The target is a DUF4326 domain-containing protein from Deinococcus, possibly just one domain of it.

Target sequence: MTHRLLGTVEIGNVRTLVKERGKTYVYVGRGRAPDGLEHAHLGNPFVVGAGYAQGEAAAAFLPWLRTEYRRGAVIRRTLEDLARRVRAGEHLVLVCWCAPRPCHAEHLRSAVLGLAAQD

Starting antibody Fv, with VH and VL each numbered sequentially: VH: EVQLQQSGPGLVKPSQTLSLTCAISGDSITNMYSDWNWIRQSPSRGLEWLGRTYYFFKWYNDYAVSVKSRITINPDTSKNQFSLQLNSVTPEDTAVYYCARHLFDTGGPGDYPTFVVWGQGTMVTVSS VL: QAVVTQPASVSGSPGQSITISCTGTSSDVGRFNYISWYQQHPGKAPKLIIYEVSERASGISYRFSGSKSGNTASLTISGLQAEDEANYYCSSYDRGPSFGGGTKVTVL

Predicted structure:
């Protein structure tokens, strides 16, 4: 029914971020959220430099996310909430430190968009 | 009960493309908890995982390093099937090819190689 | 190349117990419990018998058991029977699935 009213999901980098009116900025990195950003607590547990190169850390996140989503963990509820907001027309920017380099936020964006399209 | 049924030619000439199809019954190819794999077996190499395709809000592919430059695995959601294409084959690609289903329903964190359901196998000979 | 090593063959008489080894390294077999065993009879697809080191797949006889010590996983078949004559493959995981070279079990 409301197929023209879906919001959007973009990826931003904390260092280069320029906030625009009508967008909601959600921090998906580890550690403390930068001032003024909502924290989603969706940080990548696979740390670059601790046995993972940049692309490897983002790639390792995906099977871990699939497992956590299947388990019905807190992460699943968080993604479903973000999806409800997108379905209601909200424009989200998932903010991390590594984009446009390979980033776990790419997998989060796909999940939120996919969930939003199901409703 | 999930079943996998394979089809495709058993003879391929060197330098051509090996092409096989695996039809799924009892599960959907878009089941977010299933991976759709190709594995081959030869006397010289034993069992060798080639790659997978799976759906998790979008389609993903993972390919073994040994074949990454030559392999493509594609889903066909309308037919509930997935395919294997292996380009530029040589006699070393002669093997029995299997499709196999990996299911995340077995518990534990992470992705691990538990192939519960296998296709019947297709012997592919690469010869002039 | 296989990441893990299995003996080429193992034999035993009916009623005996046999053990098949699957040796890897501290970074795969020694680190993770992602160890599976497959049985394959001639002309058939492999069949999952053990996963997560020691868990039996559905419908698998209690005569099959798995264990791990250090960098070596083991499949034990007790009460060996004629139908156990087959090839057995272990698998491990290190950034992708990997299979051993297989072990031919001969009964009698």
């Amino acid at each position: 029914m409301t197929h023209r009213l879906l919001g959007t999901v973009e990826i931003g980098n904390v260092r280069t971020l320029v906030k625009e009116r009508g967008k909601t900025y959600v921090y998906v990195g580890r550690g403390r959220a930068p001032d003024g950003l909502e924290h989603a607590h969706l940080g990548n547990p696979f740390v670059v430099g601790a046995g993972y190169a940049q692309g490897e850390a983002a790639a390792a996140f995906l099977p871990w996310l699939r497992t956590e989503y299947r388990r019905g963990a807190v992460i699943r509820r968080t993604l479903e909430d973000l999806a409800r907001r997108v379905r209601a027309g909200e424009h989200l920017v998932l903010v991390c430190w590594c984009a446009p380099r390979p980033c776990h936020a790419e997998h989060l964006r796909s999940a939120v968009l996919g969930l939003a399209a199901q409703d | 009960e999930v079943q996998l049924q394979q089809s495709g030619p058993g003879l391929v000439k060197p330098s051509q493309t090996l092409s096989l199809t695996c039809a799924i019954s009892g599960d959907s190819i878009t089941n977010m908890y299933s991976d759709w794999n190709w594995i081959r077996q030869s006397p010289s190499r034993g069992l060798e995982w080639l790659g997978r395709t799976y759906y998790f809000f979008k389609w993903y592919n993972d390919y073994a390093v040994s074949v990454k430059s030559r392999i493509t695995i594609n889903p066909d959601t309308s037919k509930n099937q997935f395919s294997l294409q292996l380009n530029s084959v040589t006699p070393e690609d002669t093997a029995v090819y299997y499709c196999a289903r990996h299911l995340f329903d077995t518990g534990g964190p992470g992705d691990y190689p538990t192939f519960v359901v296998w296709g019947q196998g297709t012997m592919v000979t690469v010869s002039s | 190349q296989a990441v893990v090593t299995q003996p080429a063959s193992v034999s035993g008489s009916p009623g005996q117990s046999i053990t098949i080894s699957c040796t890897g390294t501290s970074s795969d077999v020694g680190r993770f419990n992602y160890i599976s065993w497959y049985q394959q009879h001639p002309g058939k697809a492999p069949k999952l018998i053990i996963y997560e080191v020691s868990e039996r797949a559905s419908g698998i006889s209690y005569r099959f058991s798995g264990s791990k010590s250090g960098n070596t996983a083991s499949l034990t078949i007790s009460g060996l029977q004629a139908e156990d004559e087959a090839n057995y493959y272990c698998s491990s995981y290190d950034r992708g699935p990997s299979f051993g070279g297989g072990t031919k079990v001969t009964v009698l």

All structures and binding effects described here come from computation, not measurement.

## Round 1: VH 54 and 105

The variant with VH Y54->N and D105->E looks, in prediction, like a worse binder than the running best, the starting design. In CDR-H2, Y54 rests against target L62 and R66, whereas the smaller asparagine reaches only R66, and nearby VH F56 also loses L62. In CDR-H3, D105 grazes target R70, while glutamate makes no lasting contact. Thinner packing around L62 may be the cost, but the two changes cannot be separated.

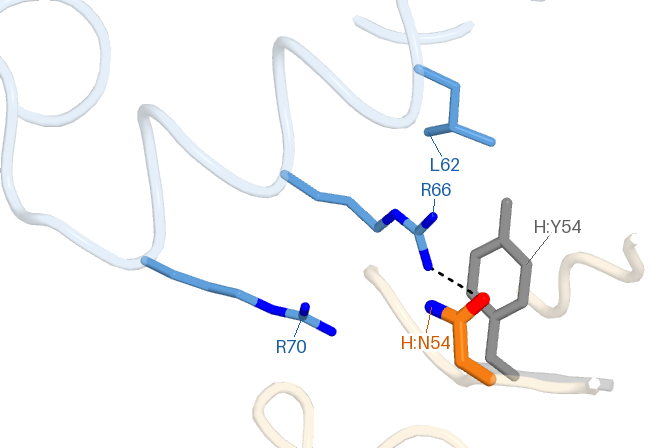
VH Y54->N near target L62, R66 and R70, with the old side chain gray, the new one orange and target residues blue. Only one of the repeated predictions is pictured each time, with dashes for its possible hydrogen bonds; only those that persist from model to model count as bonds in the text.

## Round 2: VH 33

VH Y33->F is predicted to help binding, and it is carried forward as the running best. This CDR-H1 tyrosine lies against target R70. Phenylalanine keeps that contact and adds target Y69, while VH F57 picks up target S110. Without the hydroxyl, the ring presumably settles more easily against Y69 and the hydrocarbon stem of the arginine.

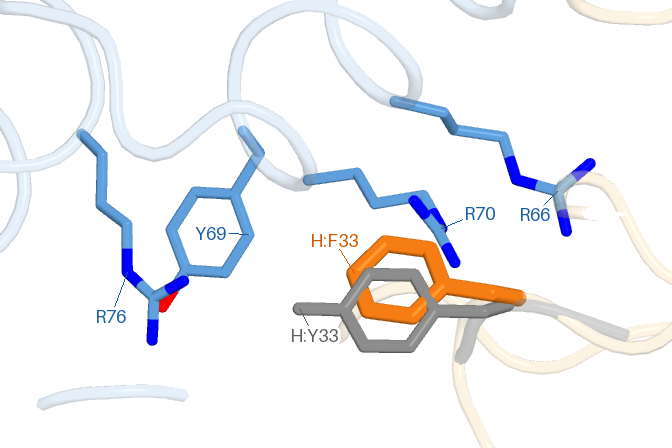
VH Y33->F with target R66, Y69, R70 and R76.

## Round 3: VH 32

With VH M32->Q, the binder's predicted hold on the target loosens. M32, in CDR-H1, hydrogen bonds to target R66 through the backbone. Glutamine only brushes target R66 and Q118, and VH F57 loses target S110. Since glutamine could make the same backbone bond, the swap may act indirectly, by altering how the loop sits.

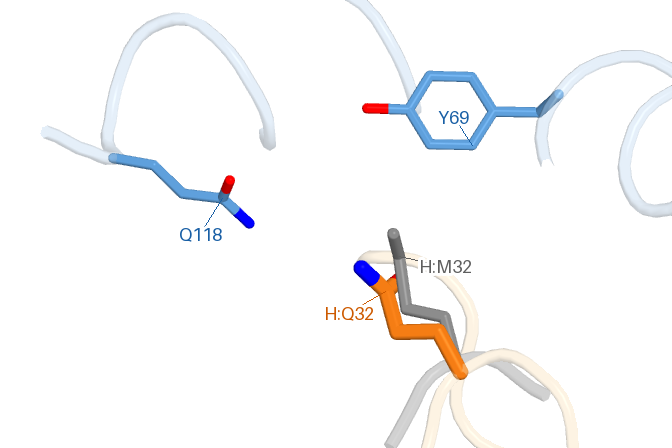
VH M32->Q with target Y69 and Q118.

## Round 4: VH 108 and 111

The variant with VH G108->S and D111->E is predicted to bind about as well as the running best, which stays in place. Both positions are in CDR-H3. G108 has no stable contact, and serine just skims target R71. D111 touches target P63 and forms a salt bridge with R66, and the longer glutamate keeps neither contact. Either they matter little or the serine makes up for them.

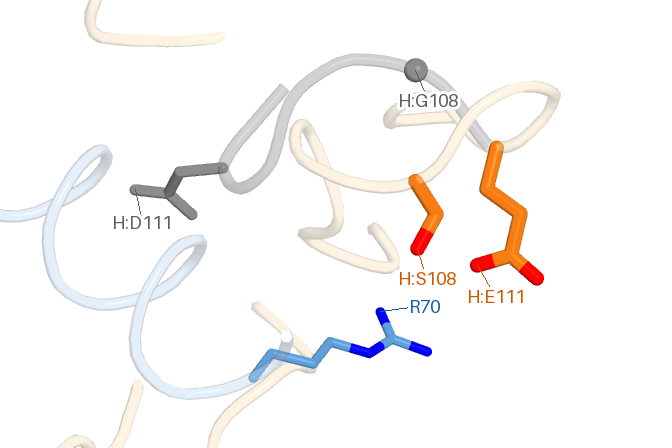
VH D111->E and G108->S with target R70, the old binder laid onto the new pose.

## Round 5: VH 54

VH Y54->D is predicted to hurt binding badly. In the running best, Y54 leans on target R66. Aspartate forms salt bridges with both R66 and R70, but the pose shifts. VH D62 gains a bridge to R66 as VH D35 loses its own, the VH M32 backbone bond moves from R66 to R70, VH F57 reaches target Q118, and VH F56 loses target L62. The new charge pairs apparently cannot make up for the lost ring and the original seating.

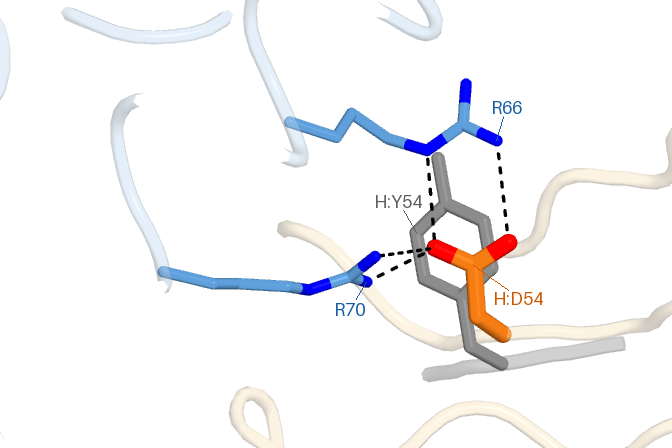
VH Y54->D with target R66 and R70, the old binder laid onto the new pose.

## Round 6: VH 56 and 105

With VH F56->L and D105->E, the modelled hold loosens sharply. F56, in CDR-H2, nestles among target L62, L65, R66 and Y69, and D105 forms a salt bridge with target R70 in the running best. The variant cannot be placed reliably, so its contacts are unknown. Leucine is hydrophobic but lacks the broad ring face, a plausible cause, although the glutamate may contribute.

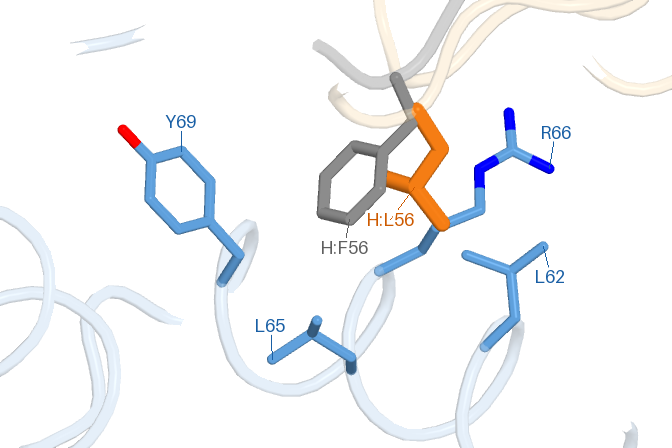
VH F56->L with target L62, L65, R66 and Y69, the variant laid onto the earlier design's pose.

## Round 7: VH 111

The VH D111->Y variant looks, as computed, like neither a better nor a worse binder than the running best, and it is not kept. Tyrosine preserves the contact with target P63 but gives up the salt bridge to R66. Together with round 4, this suggests that this particular bridge is dispensable.

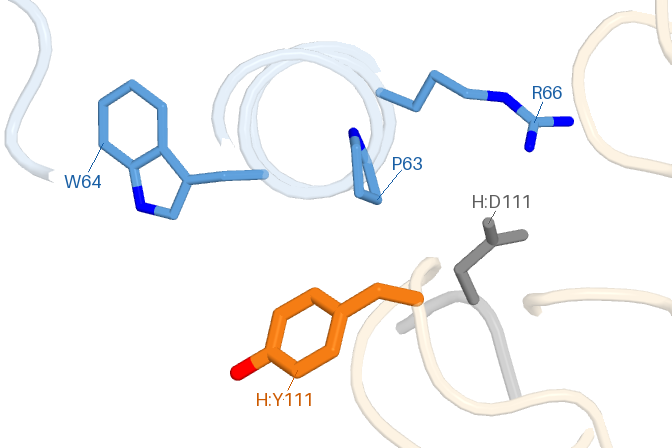
VH D111->Y with target P63, W64 and R66.

## Round 8: VH 56

VH F56->E is expected to do severe harm to binding. The ring that covers target L62, L65, R66 and Y69 gives way to a carboxylate, and no dependable pose emerges. Although R66 offers a positive charge, the patch is largely nonpolar, and burying an acid there is probably costly.

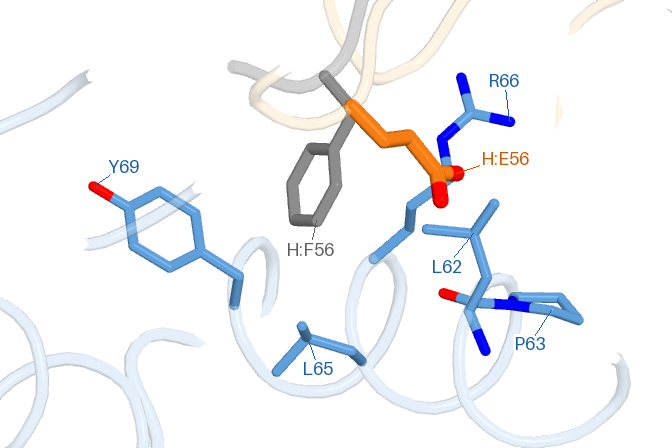
VH F56->E with target L62, P63, L65, R66 and Y69, the variant laid onto the earlier design's pose.

## Round 9: VH 54

With VH Y54->E, the predicted grip becomes far weaker. The tyrosine that rests on target R66 is gone, and the binder's position becomes uncertain. Both acids have now fared badly here, which suggests that the ring's packing against the arginine is worth more than an opposite charge.

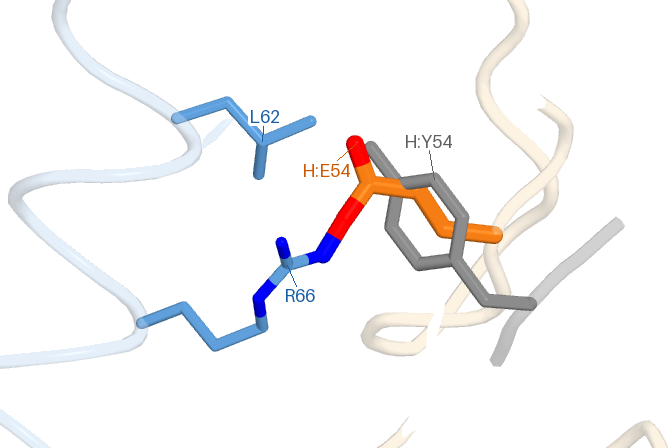
VH Y54->E with target L62 and R66.

## Round 10: VH 33 and 35

The variant with VH F33->Y and D35->N is predicted to be a worse binder than the running best. Restoring tyrosine keeps target R70 but drops Y69. At position 35, also in CDR-H1, the neutral amide turns a salt bridge with target R66 into a hydrogen bond. Undoing round 2 could explain the decline alone, so the value of the D35 charge remains open.

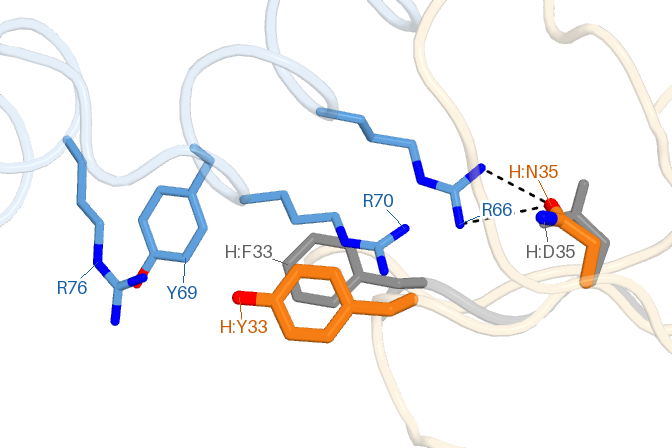
VH F33->Y and D35->N with target R66, Y69, R70 and R76.

## Round 11: VH 33 and 54

Together, VH F33->Y and Y54->W are computed to hurt binding greatly. Y33 again misses target Y69. Tryptophan touches target L62 as well as R66, and VH F104 gains packing on target R70. However, VH F56 loses L62, VH F57 loses target S110, and VH Y60 loses its hydrogen bond to target H107. The drop exceeds what reversing round 2 would suggest, so the bulkier ring may be displacing its CDR-H2 neighbours.

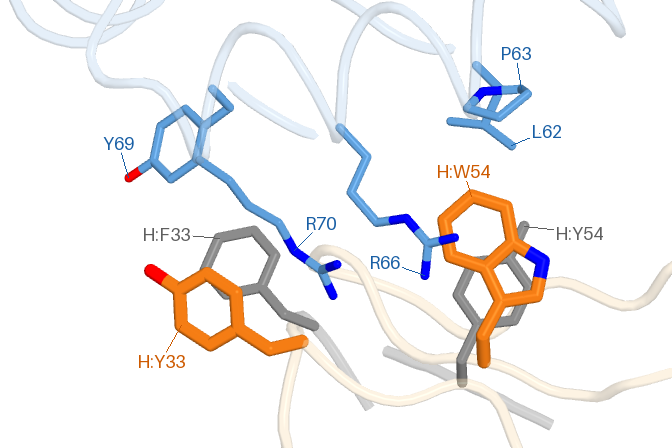
VH F33->Y and Y54->W with target L62, P63, R66, Y69 and R70.

## Round 12: VH 33 and 56

With VH F33->E and F56->L, the hold is predicted to slacken drastically. Both original rings touch target Y69, with F33 also on R70 and F56 on L62, L65 and R66. Without them, the model finds no trustworthy placement. Leucine at 56 also features in the large loss of round 6, so little can be concluded about glutamate at 33.

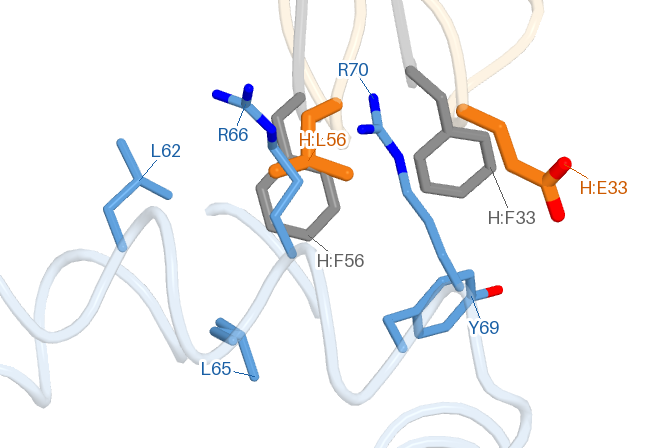
VH F56->L and F33->E with target L62, L65, R66, Y69 and R70.

## Round 13: VH 33

The VH F33->V variant looks like a weaker predicted binder than the running best. Valine still meets target R70 but no longer reaches Y69. Being nonpolar is apparently not enough: valine and tyrosine both miss Y69, and both trail phenylalanine.

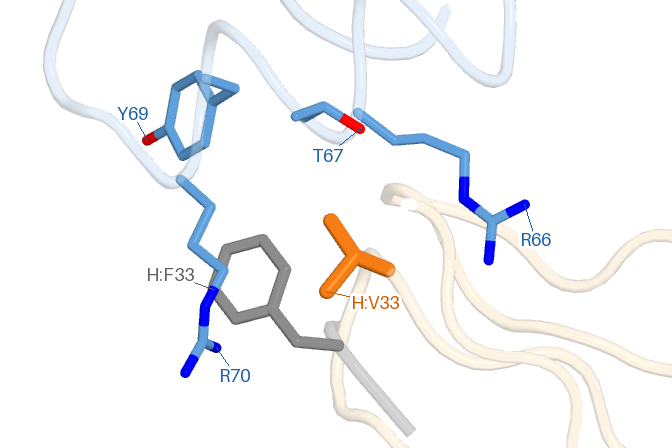
VH F33->V with target R66, T67, Y69 and R70.

## Round 14: VH 35 and 57

The pair VH D35->Y and F57->Y is predicted to damage binding heavily. D35 pairs with target R66, while F57, in CDR-H2, spreads over target Y69, S110, A111, G114 and L115. The variant has no well-defined pose. One change replaces a small acid with a bulky ring, and the other brings a hydroxyl to a mostly nonpolar surface. Either could be responsible.

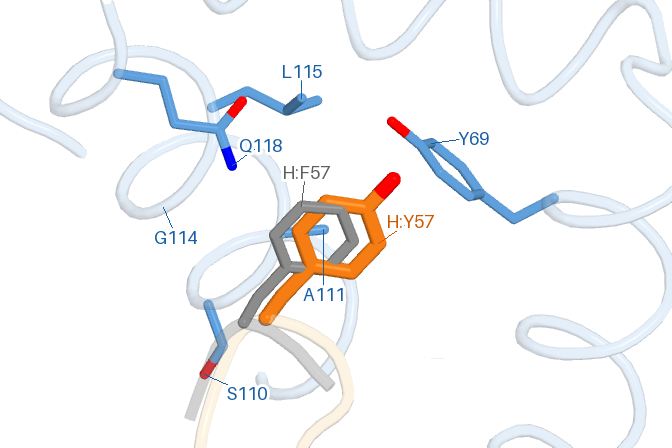
VH F57->Y with target Y69, S110, A111, G114, L115 and Q118, the variant laid onto the earlier design's pose.

## Round 15: VH 56 and 60

With VH F56->M and Y60->I, the computed hold weakens greatly. F56 fills the patch around target L62, L65, R66 and Y69. Y60, also in CDR-H2, lies against target L62 and H107 and hydrogen bonds to the histidine. No reliable arrangement is found for the variant. Both replacements lack a flat ring and isoleucine cannot make that bond, but their separate costs are unknown.

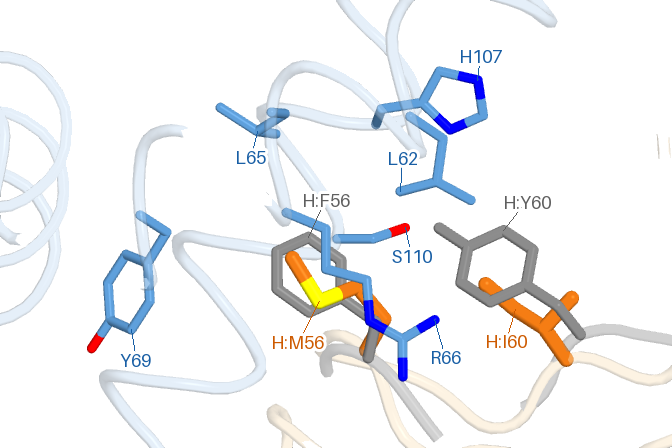
VH F56->M and Y60->I with target L62, L65, R66, Y69, H107 and S110.

## Round 16: VH 56

The VH F56->Y variant is expected to be a far worse binder than the running best. A single hydroxyl added to the ring that meets target L62, L65, R66 and Y69 leaves the pose unresolved. Alongside the leucine, glutamate and methionine variants, this points to a snug site suited to a flat, wholly nonpolar side chain.

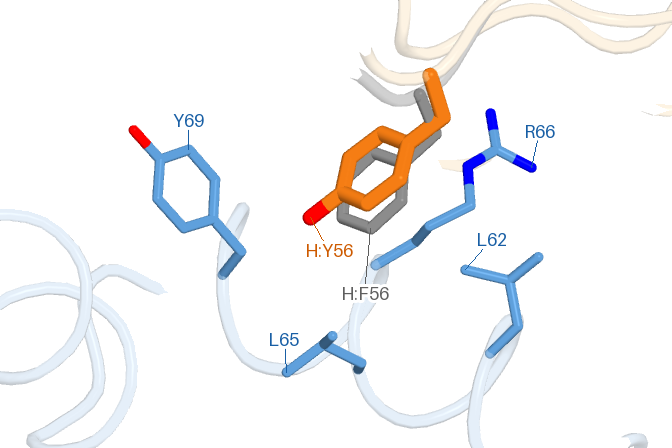
VH F56->Y with target L62, L65, R66 and Y69.

## Round 17: VH 108 and 115

VH G108->S with F115->E is predicted to help binding, and the pair joins F33 in the running best. Unlike glycine, serine lightly touches target T67 and R71, while neither residue at 115 makes a persistent contact. Elsewhere, VH F104 trades packing on target R66 for R70, VH D111 gains a salt bridge to R70, and VH M32 loses its backbone bond to R66.

The changed residues' own contacts do not explain the gain. CDR-H3 may be reshaped, or the added acid may suit this arginine-rich face. Neither change is tested alone, and S108 with a different partner gives no net gain in round 4.

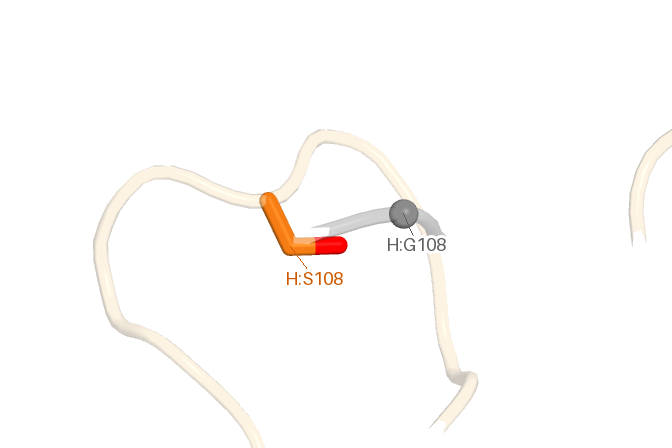
VH G108->S, the old binder laid onto the new pose, with no target residue close enough to be drawn.

## The resulting design

The best design overall carries VH Y33->F, G108->S and F115->E. It is predicted to bind better than the start, with moderate confidence in the modelled interface.

Final sequence: VH: EVQLQQSGPGLVKPSQTLSLTCAISGDSITNMFSDWNWIRQSPSRGLEWLGRTYYFFKWYNDYAVSVKSRITINPDTSKNQFSLQLNSVTPEDTAVYYCARHLFDTGSPGDYPTEVVWGQGTMVTVSS VL: QAVVTQPASVSGSPGQSITISCTGTSSDVGRFNYISWYQQHPGKAPKLIIYEVSERASGISYRFSGSKSGNTASLTISGLQAEDEANYYCSSYDRGPSFGGGTKVTVL

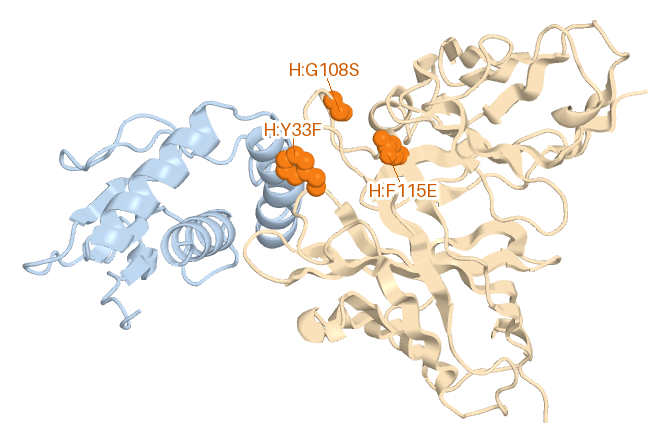
The whole final complex, with the target pale blue, the binder pale orange and the side chains that differ from the start as orange spheres.

## What the predictions favor

The predictions favor aromatic packing on the target's helical face, supplied by VH, with VL unchanged and making no noted contact. The clearest preference is for phenylalanine at VH 56, against target L62, L65, R66 and Y69. Tyrosine is preferred at VH 54, on R66. Phenylalanine is preferred at VH 33, on R70, although its contact with Y69 does not persist in the final model.

VH F57 covers target Y69, A111, G114 and L115, VH Y60 links L62 and H107, and VH D35 pairs with R66. These are sensible to keep, though each is changed only in combination. Methionine does better than glutamine at VH 32. CDR-H3 appears more forgiving: VH F104 rests on target R70, VH 111 accepts tyrosine, and S108 and E115 are supported as a pair.

The predictions argue against trading interface rings for acids simply because target R66 and R70 are close by. They also disfavor a hydroxyl on the ring at VH 33 or 56, smaller side chains at these aromatic positions, and probably extra bulk at VH 54.